# Nanobody substitutions against a TipAS domain protein

The surface this nanobody covers combines two helical stretches with neighboring loops and strands, and mixes acidic side chains with hydrophobic patches. It belongs to a TipAS antibiotic-recognition domain-containing protein from Rhodospirillales. Every structure and binding effect described here is computed, not measured.

Target sequence: MSRPDDLSAGGRGGLNRPARDTGRHRVRCGDFADEGDPEEEWQVEGFASAEAAQEYARRFVRAQVEDLRREAASPAELAEMYDRWGEYAETPGFDLAAWVTHCIANPAARKQDTDYAALEP

Starting nanobody: QLQLVESGGGLVQAGGSMRLSCAASGSIGYRLTGWHRQAPGKQRELVAAIIFGLPYYDDSVKGRFTISRDNTKNTVYLQMNSLKVEDTAVYYCARRDGPGSGGYDYWGQGTQVTVSS

Predicted structure:
């Protein structure tokens, strides 16, 4: 049984072909201090899967929370500081509010937890 | 511009319950949102607030009121139980939406809550 692929204008149509990352999963990043200015947002593109984009977003946000934690006197102040000056990330399937809440309560334990740069496509 | 629309107010007997809604247009829904109230002749006071998933309550309502958020509807709720005549006020929702702001940038037009004995 052949499995033809239609991979672009030059591909062949087919049955049961593997899914292809045709949409290039992405993460939209921005800064709450600059919310309302679309020129201050940026996209990180080229993730192979939704899960890869979501892990980037988790580490990106966690890095921001940990940076602000160094100056925060309490979890409540940390939440306030992130809401005012934090950098956020958005991608389908990522719940920013729940993740920020988790990060505030659970300081990062490993260096990779904040290493979003290692995941950049 | 961000618009906030409160709903759910009205008349209720003491001991009763009521839920207020604060629906927001156009902005990220998890920013600081606070419910405030103002009784006639009194200053506006913060009742409850939520940042992301972290709630805050004024001592006068703790245990009776619950603030919650539904990010899929960009809406914040205030569930008010065991209502007292002293809870009678116009209730306003407010939300942060300015760059680096330390306070509330937008206010709804208010919804009346009247608790009768």

Numbering runs sequentially along each chain, without an antibody scheme. The candidates form a ranked series of variants, each built on and compared with the baseline, the best design so far. All substitutions lie in the nanobody's binding loops, CDR1, CDR2 and CDR3.

## R96E and P99G

In CDR3, Arg96 forms salt bridges with target Glu80 and Asp83 and lies against target Arg84, while Pro99 rests on target Ala33. What happens when R96E reverses the charge and P99G loosens the loop?

Result: Predicted affinity falls sharply, and no reliable binding mode emerges. Repulsion from the target's acids is plausible, but the two effects cannot be separated. The baseline stays.

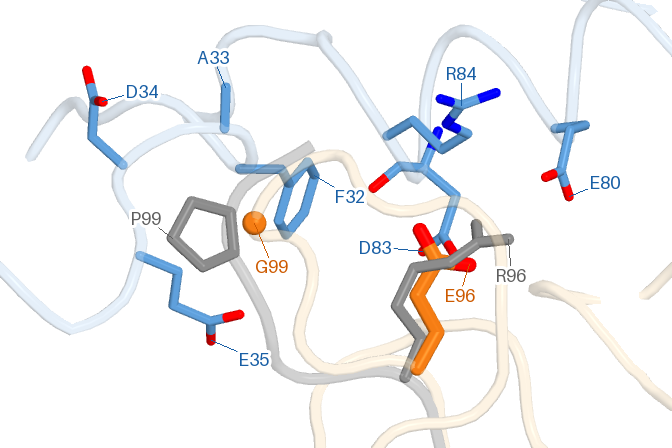
R96E and P99G laid onto the baseline pose near target Ala33, Glu80 and Asp83, with old side chains gray, new ones orange and target residues blue. In every panel, a dashed line is a polar contact in that particular model; the text goes by what most predictions agree on, which may be fewer bonds.

## R31K and F52M

Arg31 in CDR1 pairs with target Glu35 and Asp83, hydrogen bonds to the Asp83 backbone and touches target Phe32. Phe52 in CDR2 sits among target Tyr82, Asp83, Ala97 and Val100. Can lysine and methionine stand in?

Result: The calculation strongly disfavors the pair, which is dropped. The nanobody's placement becomes uncertain, suggesting that arginine's hydrogen bonding, the aromatic ring's shape, or both matter.

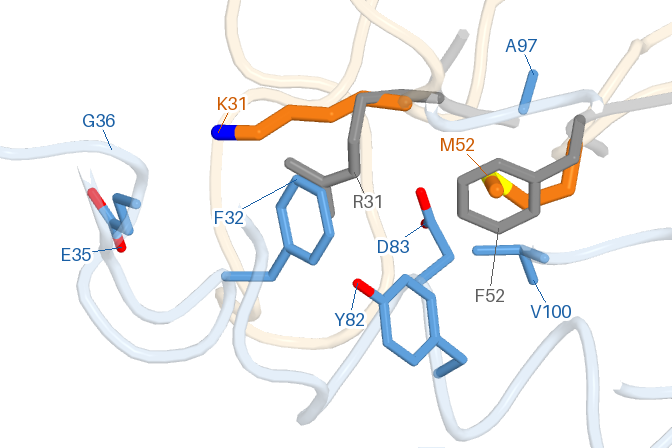
R31K and F52M beside target Phe32, Glu35, Tyr82, Asp83 and Val100.

## R96L

Leucine offers a hydrophobic side chain where binder Arg96 meets target Glu80, Asp83 and Arg84. Is packing enough here?

Result: The modelled interaction gets much weaker, with no dependable docking, so Arg96 stays. Leucine probably leaves the acids without a charged partner.

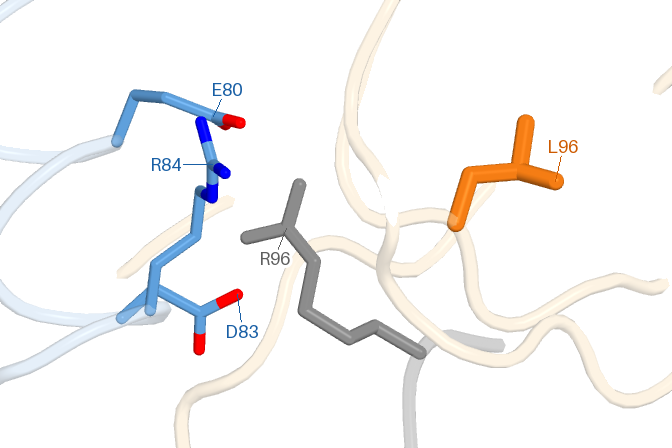
R96L laid onto the baseline pose, with target Glu80, Asp83 and Arg84.

## G53I

The backbone of Gly53 in CDR2 hydrogen bonds to Thr101 on a target helix. What does adding an isoleucine side chain do?

Result: Predicted affinity is far lower, and Gly53 is kept. The complex is too uncertain to inspect, but a side chain that branches next to the backbone may strain the loop.

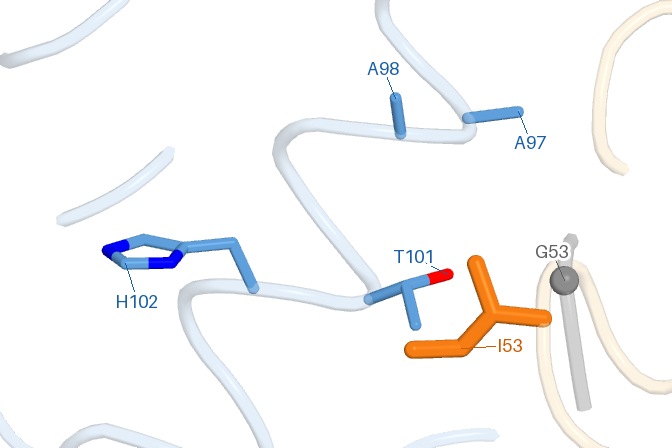
G53I laid onto the baseline pose, near target Ala97, Ala98 and Thr101.

## R96K

Lysine preserves the positive charge that binder Arg96 presents to target Glu80 and Asp83. Does it serve equally well?

Result: This candidate is heavily disfavored by the calculation, yields no trustworthy arrangement and is set aside. Charge alone seems insufficient: arginine's broad guanidinium group may span the acids in a way lysine's amine cannot.

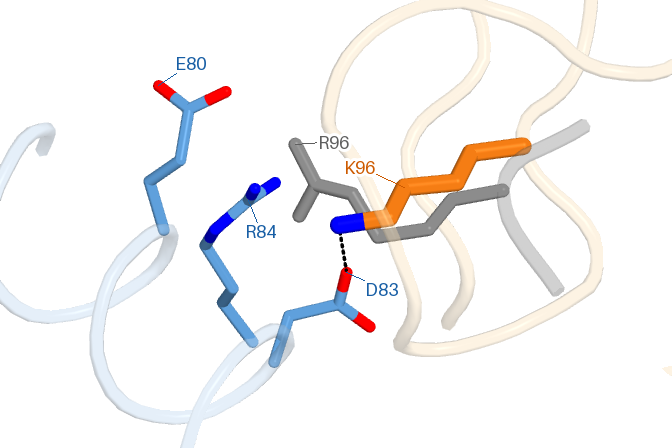
R96K facing target Glu80, Asp83 and Arg84.

## P99N

Binder Pro99 rests against Ala33 in a target loop. How does a polar, more flexible asparagine compare?

Result: Predicted affinity rises, and P99N joins the baseline. Asn99 only grazes target Phe32 and Ala33, so contacts do not explain the gain. Release from proline's backbone constraint may help.

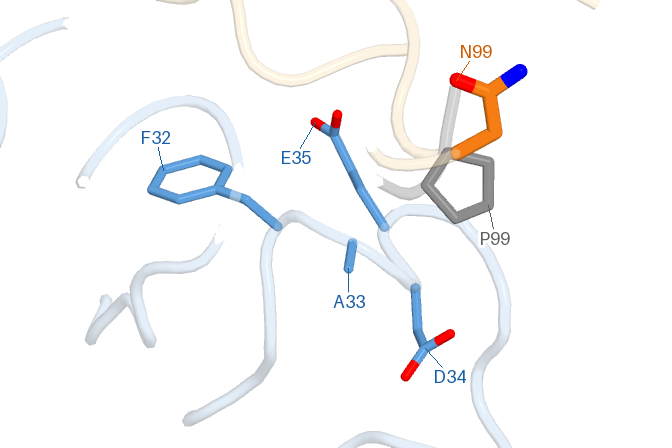
P99N alongside target Phe32, Ala33, Asp34 and Glu35.

## Y30G

Tyr30 in CDR1 lies against target Phe32, Leu96 and Ala97 and hydrogen bonds to target Glu90. What follows from removing its side chain?

Result: Predicted affinity is about the same, and the baseline keeps Tyr30. Gly30 hardly reaches target Asp83 and Ala97, but binder Ile28 gains contact with target Phe32, and the backbone bond to target Thr101 passes from binder Gly53 to Phe52. Such adjustments may offset the missing ring.

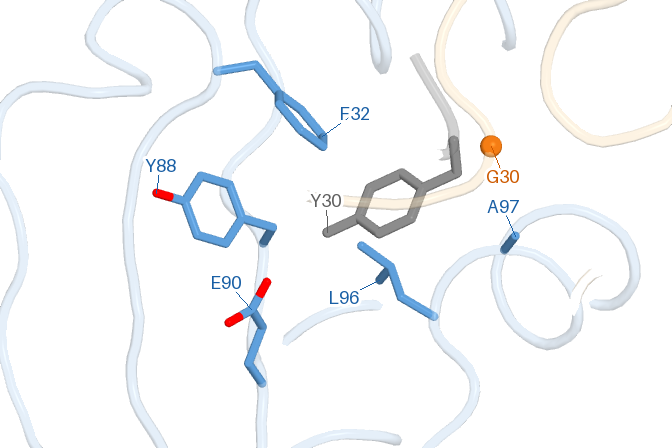
Y30G among target Phe32, Glu90, Leu96 and Ala97.

## G98R

Gly98 in CDR3 makes only glancing contact with target Phe32, Ala33 and Glu35. Can an arginine take advantage of the nearby acid?

Result: Predicted affinity falls steeply, so Gly98 remains. No credible complex forms in the model; the loop may need glycine's small size or flexibility here.

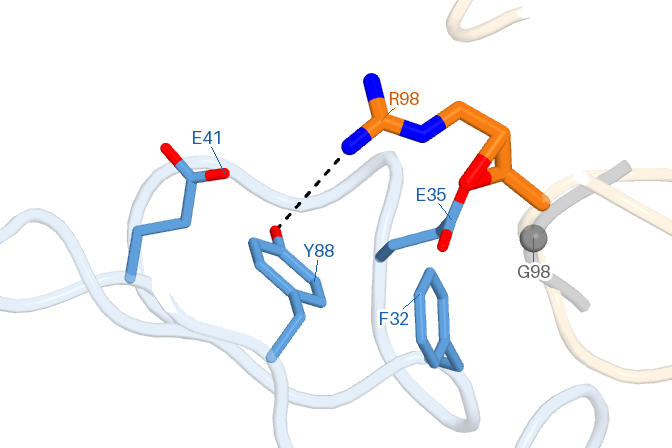
G98R near target Phe32, Glu35, Glu41 and Tyr88.

## I28K and G98L

Ile28 in CDR1 nestles against target Glu35, Tyr88 and Glu90, while binder Gly98 skims the loop around target Ala33. How do lysine and leucine fare in their places?

Result: The modelled interaction gets weaker, and neither is kept. The nanobody shifts, leaving Lys28 without a stable partner and Leu98 against target Ala97. Binder Phe52 and Leu54 reach target Ala79 and Pro75, respectively, but binder Tyr30 loses target Phe32, Glu90 and Leu96. Either substitution could drive the movement.

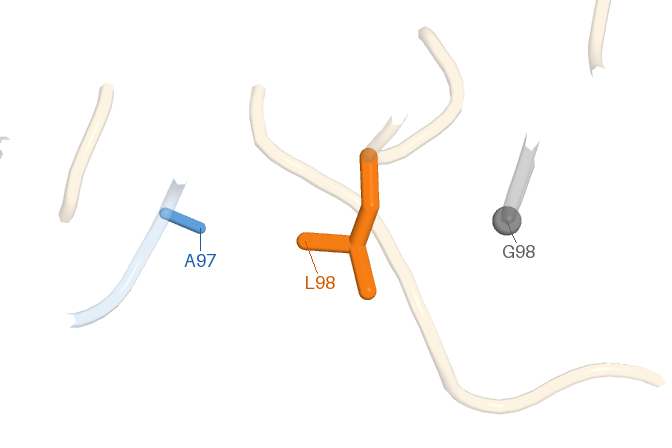
G98L beside target Ala97, with the earlier binder laid onto the new pose.

## R96N

Asparagine is short and neutral but can donate hydrogen bonds. Can it replace binder Arg96 opposite target Glu80 and Asp83?

Result: Predicted affinity is much lower, with no well-defined placement, and the baseline holds. Asparagine likely lacks both the reach and the charge.

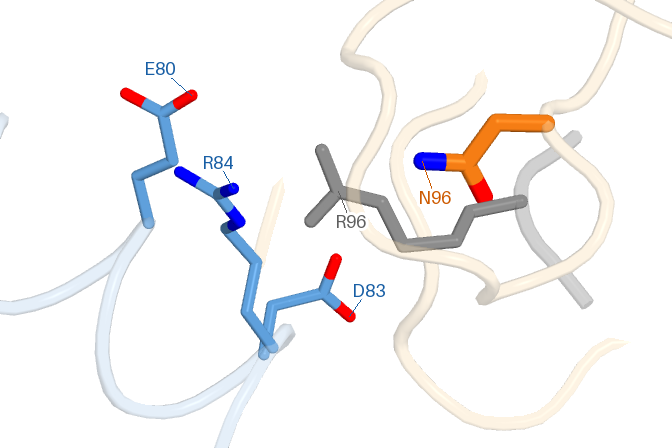
R96N opposite target Glu80, Asp83 and Arg84.

## R96T and N99I

Binder Arg96 bridges target Glu80 and Asp83, and binder Asn99 brushes target Phe32 and Ala33. What if they become threonine and isoleucine?

Result: The calculation disfavors this candidate by a wide margin, and it is discarded. Its binding mode is unresolved. Losing Arg96 could account for that alone, so the contribution of N99I is unclear.

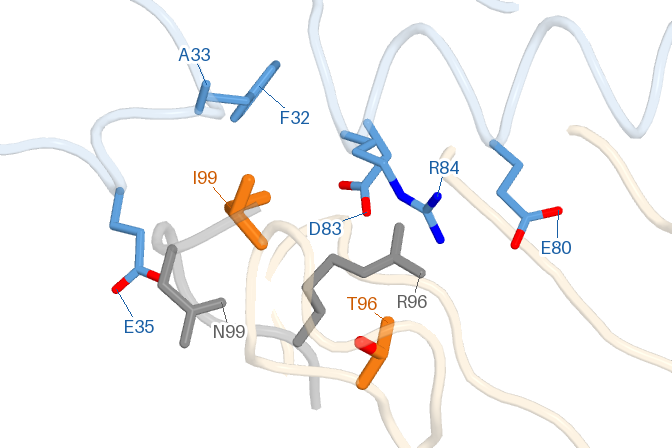
R96T and N99I with target Phe32, Ala33, Glu80 and Asp83.

## S27R

Ser27 in CDR1 scarcely reaches target Glu35. What does a long, positive side chain do from here?

Result: The modelled interaction gets stronger, and S27R is carried forward. Arg27 forms salt bridges with target Glu41 and Glu90, which probably outweigh lying against the like-charged target Arg28. Binder Ile28 also gains contact with target Phe32, and binder Asn99 a backbone hydrogen bond to target Arg84.

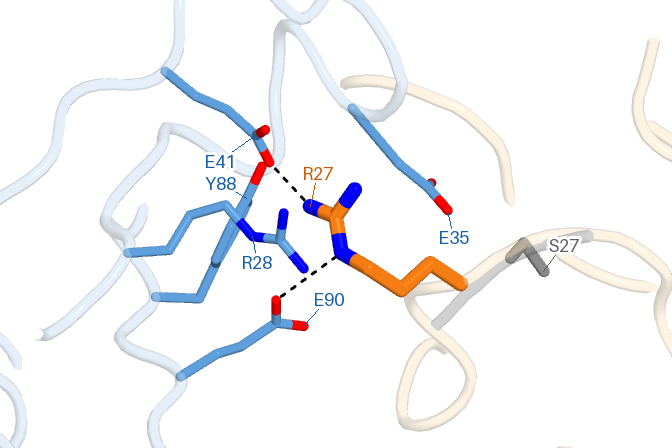
S27R among target Arg28, Glu35, Glu41 and Glu90.

## R27N and G98D

Binder Arg27 pairs with target Glu41 and Glu90, and binder Gly98 sits lightly by target Glu35. What is the effect of asparagine at the first position and aspartate at the second?

Result: Predicted affinity falls a long way, and both are rejected. Asn27 retains only faint contacts, Asp98 finds no lasting partner, and binder Tyr30 loses target Phe32 and Glu90. Lost salt bridges and added negative charge near an acidic surface may both contribute.

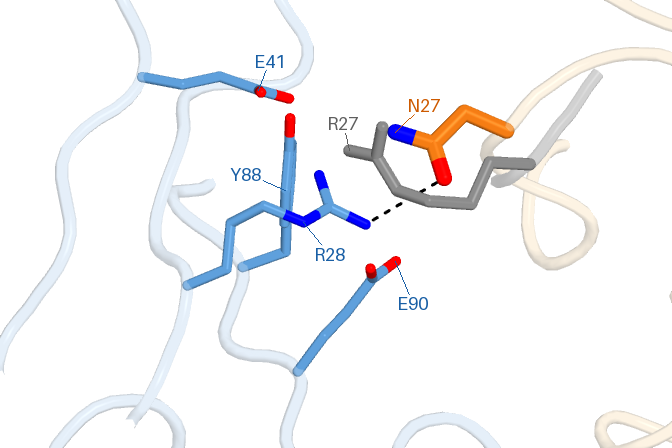
R27N near target Arg28, Glu41 and Glu90.

## G53V

Valine is somewhat smaller than isoleucine. Does it fit at binder Gly53, whose backbone bonds to target Thr101?

Result: The modelled interaction gets far weaker, with no convincing fit, and the baseline is unchanged. Valine shares isoleucine's hydrophobic, beta-branched shape, which may be the difficulty.

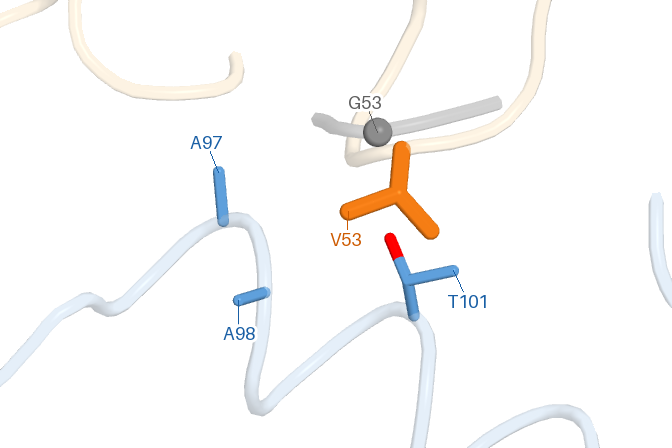
G53V laid onto the baseline pose, beside target Ala97, Ala98 and Thr101.

## Y30G and G53E

Binder Tyr30 contacts target Phe32, Leu96 and Glu90, while binder Gly53 holds its backbone bond to target Thr101. What happens when Y30G removes one side chain and G53E adds another?

Result: The calculation favors the pair, and both enter the baseline. Glu53 keeps the backbone bond and lies along target Ala97, Ala98 and Thr101, despite the nearby target Asp95. Gly30 makes little contact, binder Phe52 gains target Ala79, and binder Asn99 loses its bond to target Arg84.

Glutamate, unbranched near the backbone, may fit where valine and isoleucine do not. Y30G alone is neutral on an earlier baseline but could make room here, so the credit belongs to the pair.

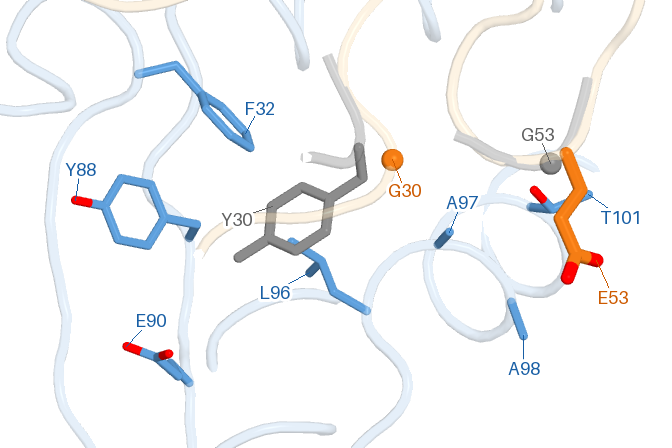
Y30G and G53E with target Phe32, Leu96, Ala97, Ala98 and Thr101.

## R96G

Binder Arg96 still bridges target Glu80 and Asp83, close to the positive target Arg84. Can the present baseline do without this side chain?

Result: Predicted affinity is far lower, and Arg96 is retained. Gly96 makes no consistent contact. Binder Ile51 gains target Glu80, and binder Asp97 no longer sits near the like-charged target Glu35, but these changes apparently cannot replace the salt bridges.

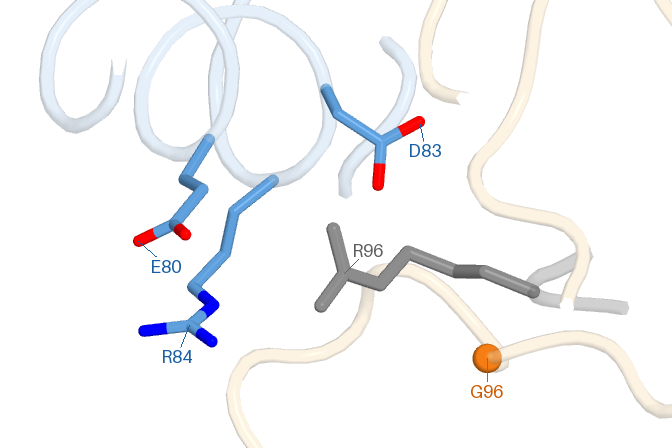
R96G across from target Glu80, Asp83 and Arg84.

## N99I

Binder Asn99 now lightly touches target Ala33 and Asp34. How does a hydrophobic isoleucine do as the only change?

Result: Predicted affinity falls, so Asn99 stays. Ile99 settles against target Ala33, but binder Arg95 loses a salt bridge with target Glu35. Closer local packing may come at the expense of the rest of CDR3.

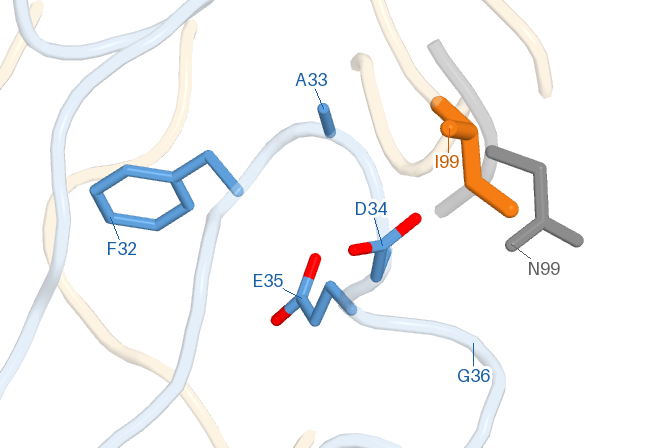
N99I beside target Ala33, Asp34 and Glu35.

## G30H

Binder Gly30 just brushes target Asp83 and Ala97. What happens when histidine puts a ring back at this position?

Result: The calculation strongly disfavors G30H and cannot place the nanobody reliably, so Gly30 stays. Size alone is no explanation, since earlier baselines accommodate tyrosine. With Glu53 present, there may be less room for a ring.

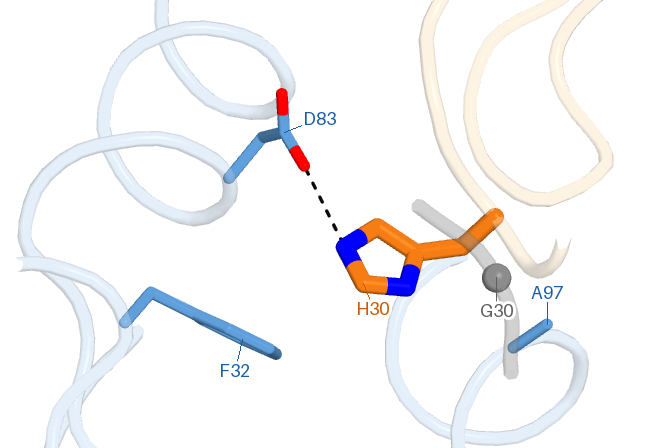
G30H near target Phe32, Asp83 and Ala97.

## The best design and what this target wants

The top-ranked design carries S27R, Y30G, G53E and P99N. Its predicted affinity is far higher than the starting nanobody's, and its interface is modelled with confidence.

Final nanobody: QLQLVESGGGLVQAGGSMRLSCAASGRIGGRLTGWHRQAPGKQRELVAAIIFELPYYDDSVKGRFTISRDNTKNTVYLQMNSLKVEDTAVYYCARRDGNGSGGYDYWGQGTQVTVSS

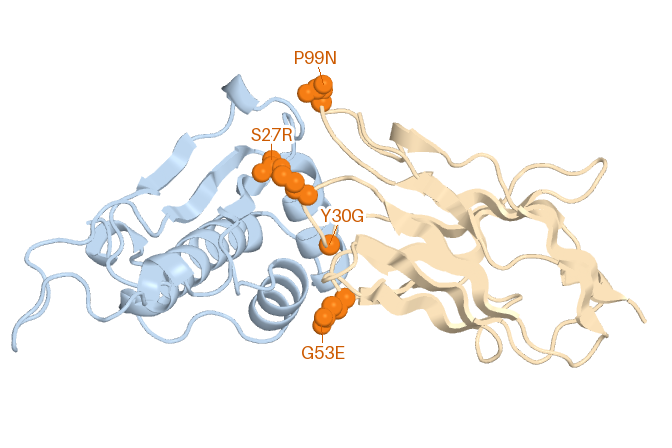
The whole final complex, with the target pale blue, the binder pale orange and side chains that differ from the start as orange spheres.

The predictions favor arginines placed to meet the target's acids. Binder Arg96, facing target Glu80 and Asp83, is the clearest case, since even lysine is strongly disfavored. Binder Arg27 reaches target Glu41 and Glu90. Binder Arg31 pairs with target Glu35 and Asp83, and binder Arg95 with target Glu35, though neither is tested alone.

Hydrophobic side chains supply much of the modelled packing: binder Ile28 on target Phe32 and Tyr88, and binder Ile51, Phe52 and Leu54 on the target helices. Backbone hydrogen bonds link binder Leu32 to target Asp83 and binder Glu53 to target Thr101.

Elsewhere in the binder, the predictions favor Gly30 together with Glu53, glycine at 98, and asparagine over proline or isoleucine at 99. They argue against beta-branched hydrophobic residues at 53, at least alongside Tyr30, and against histidine at 30 alongside Glu53. Positive charge appears useful only where it fits, as the contrast between S27R and G98R suggests.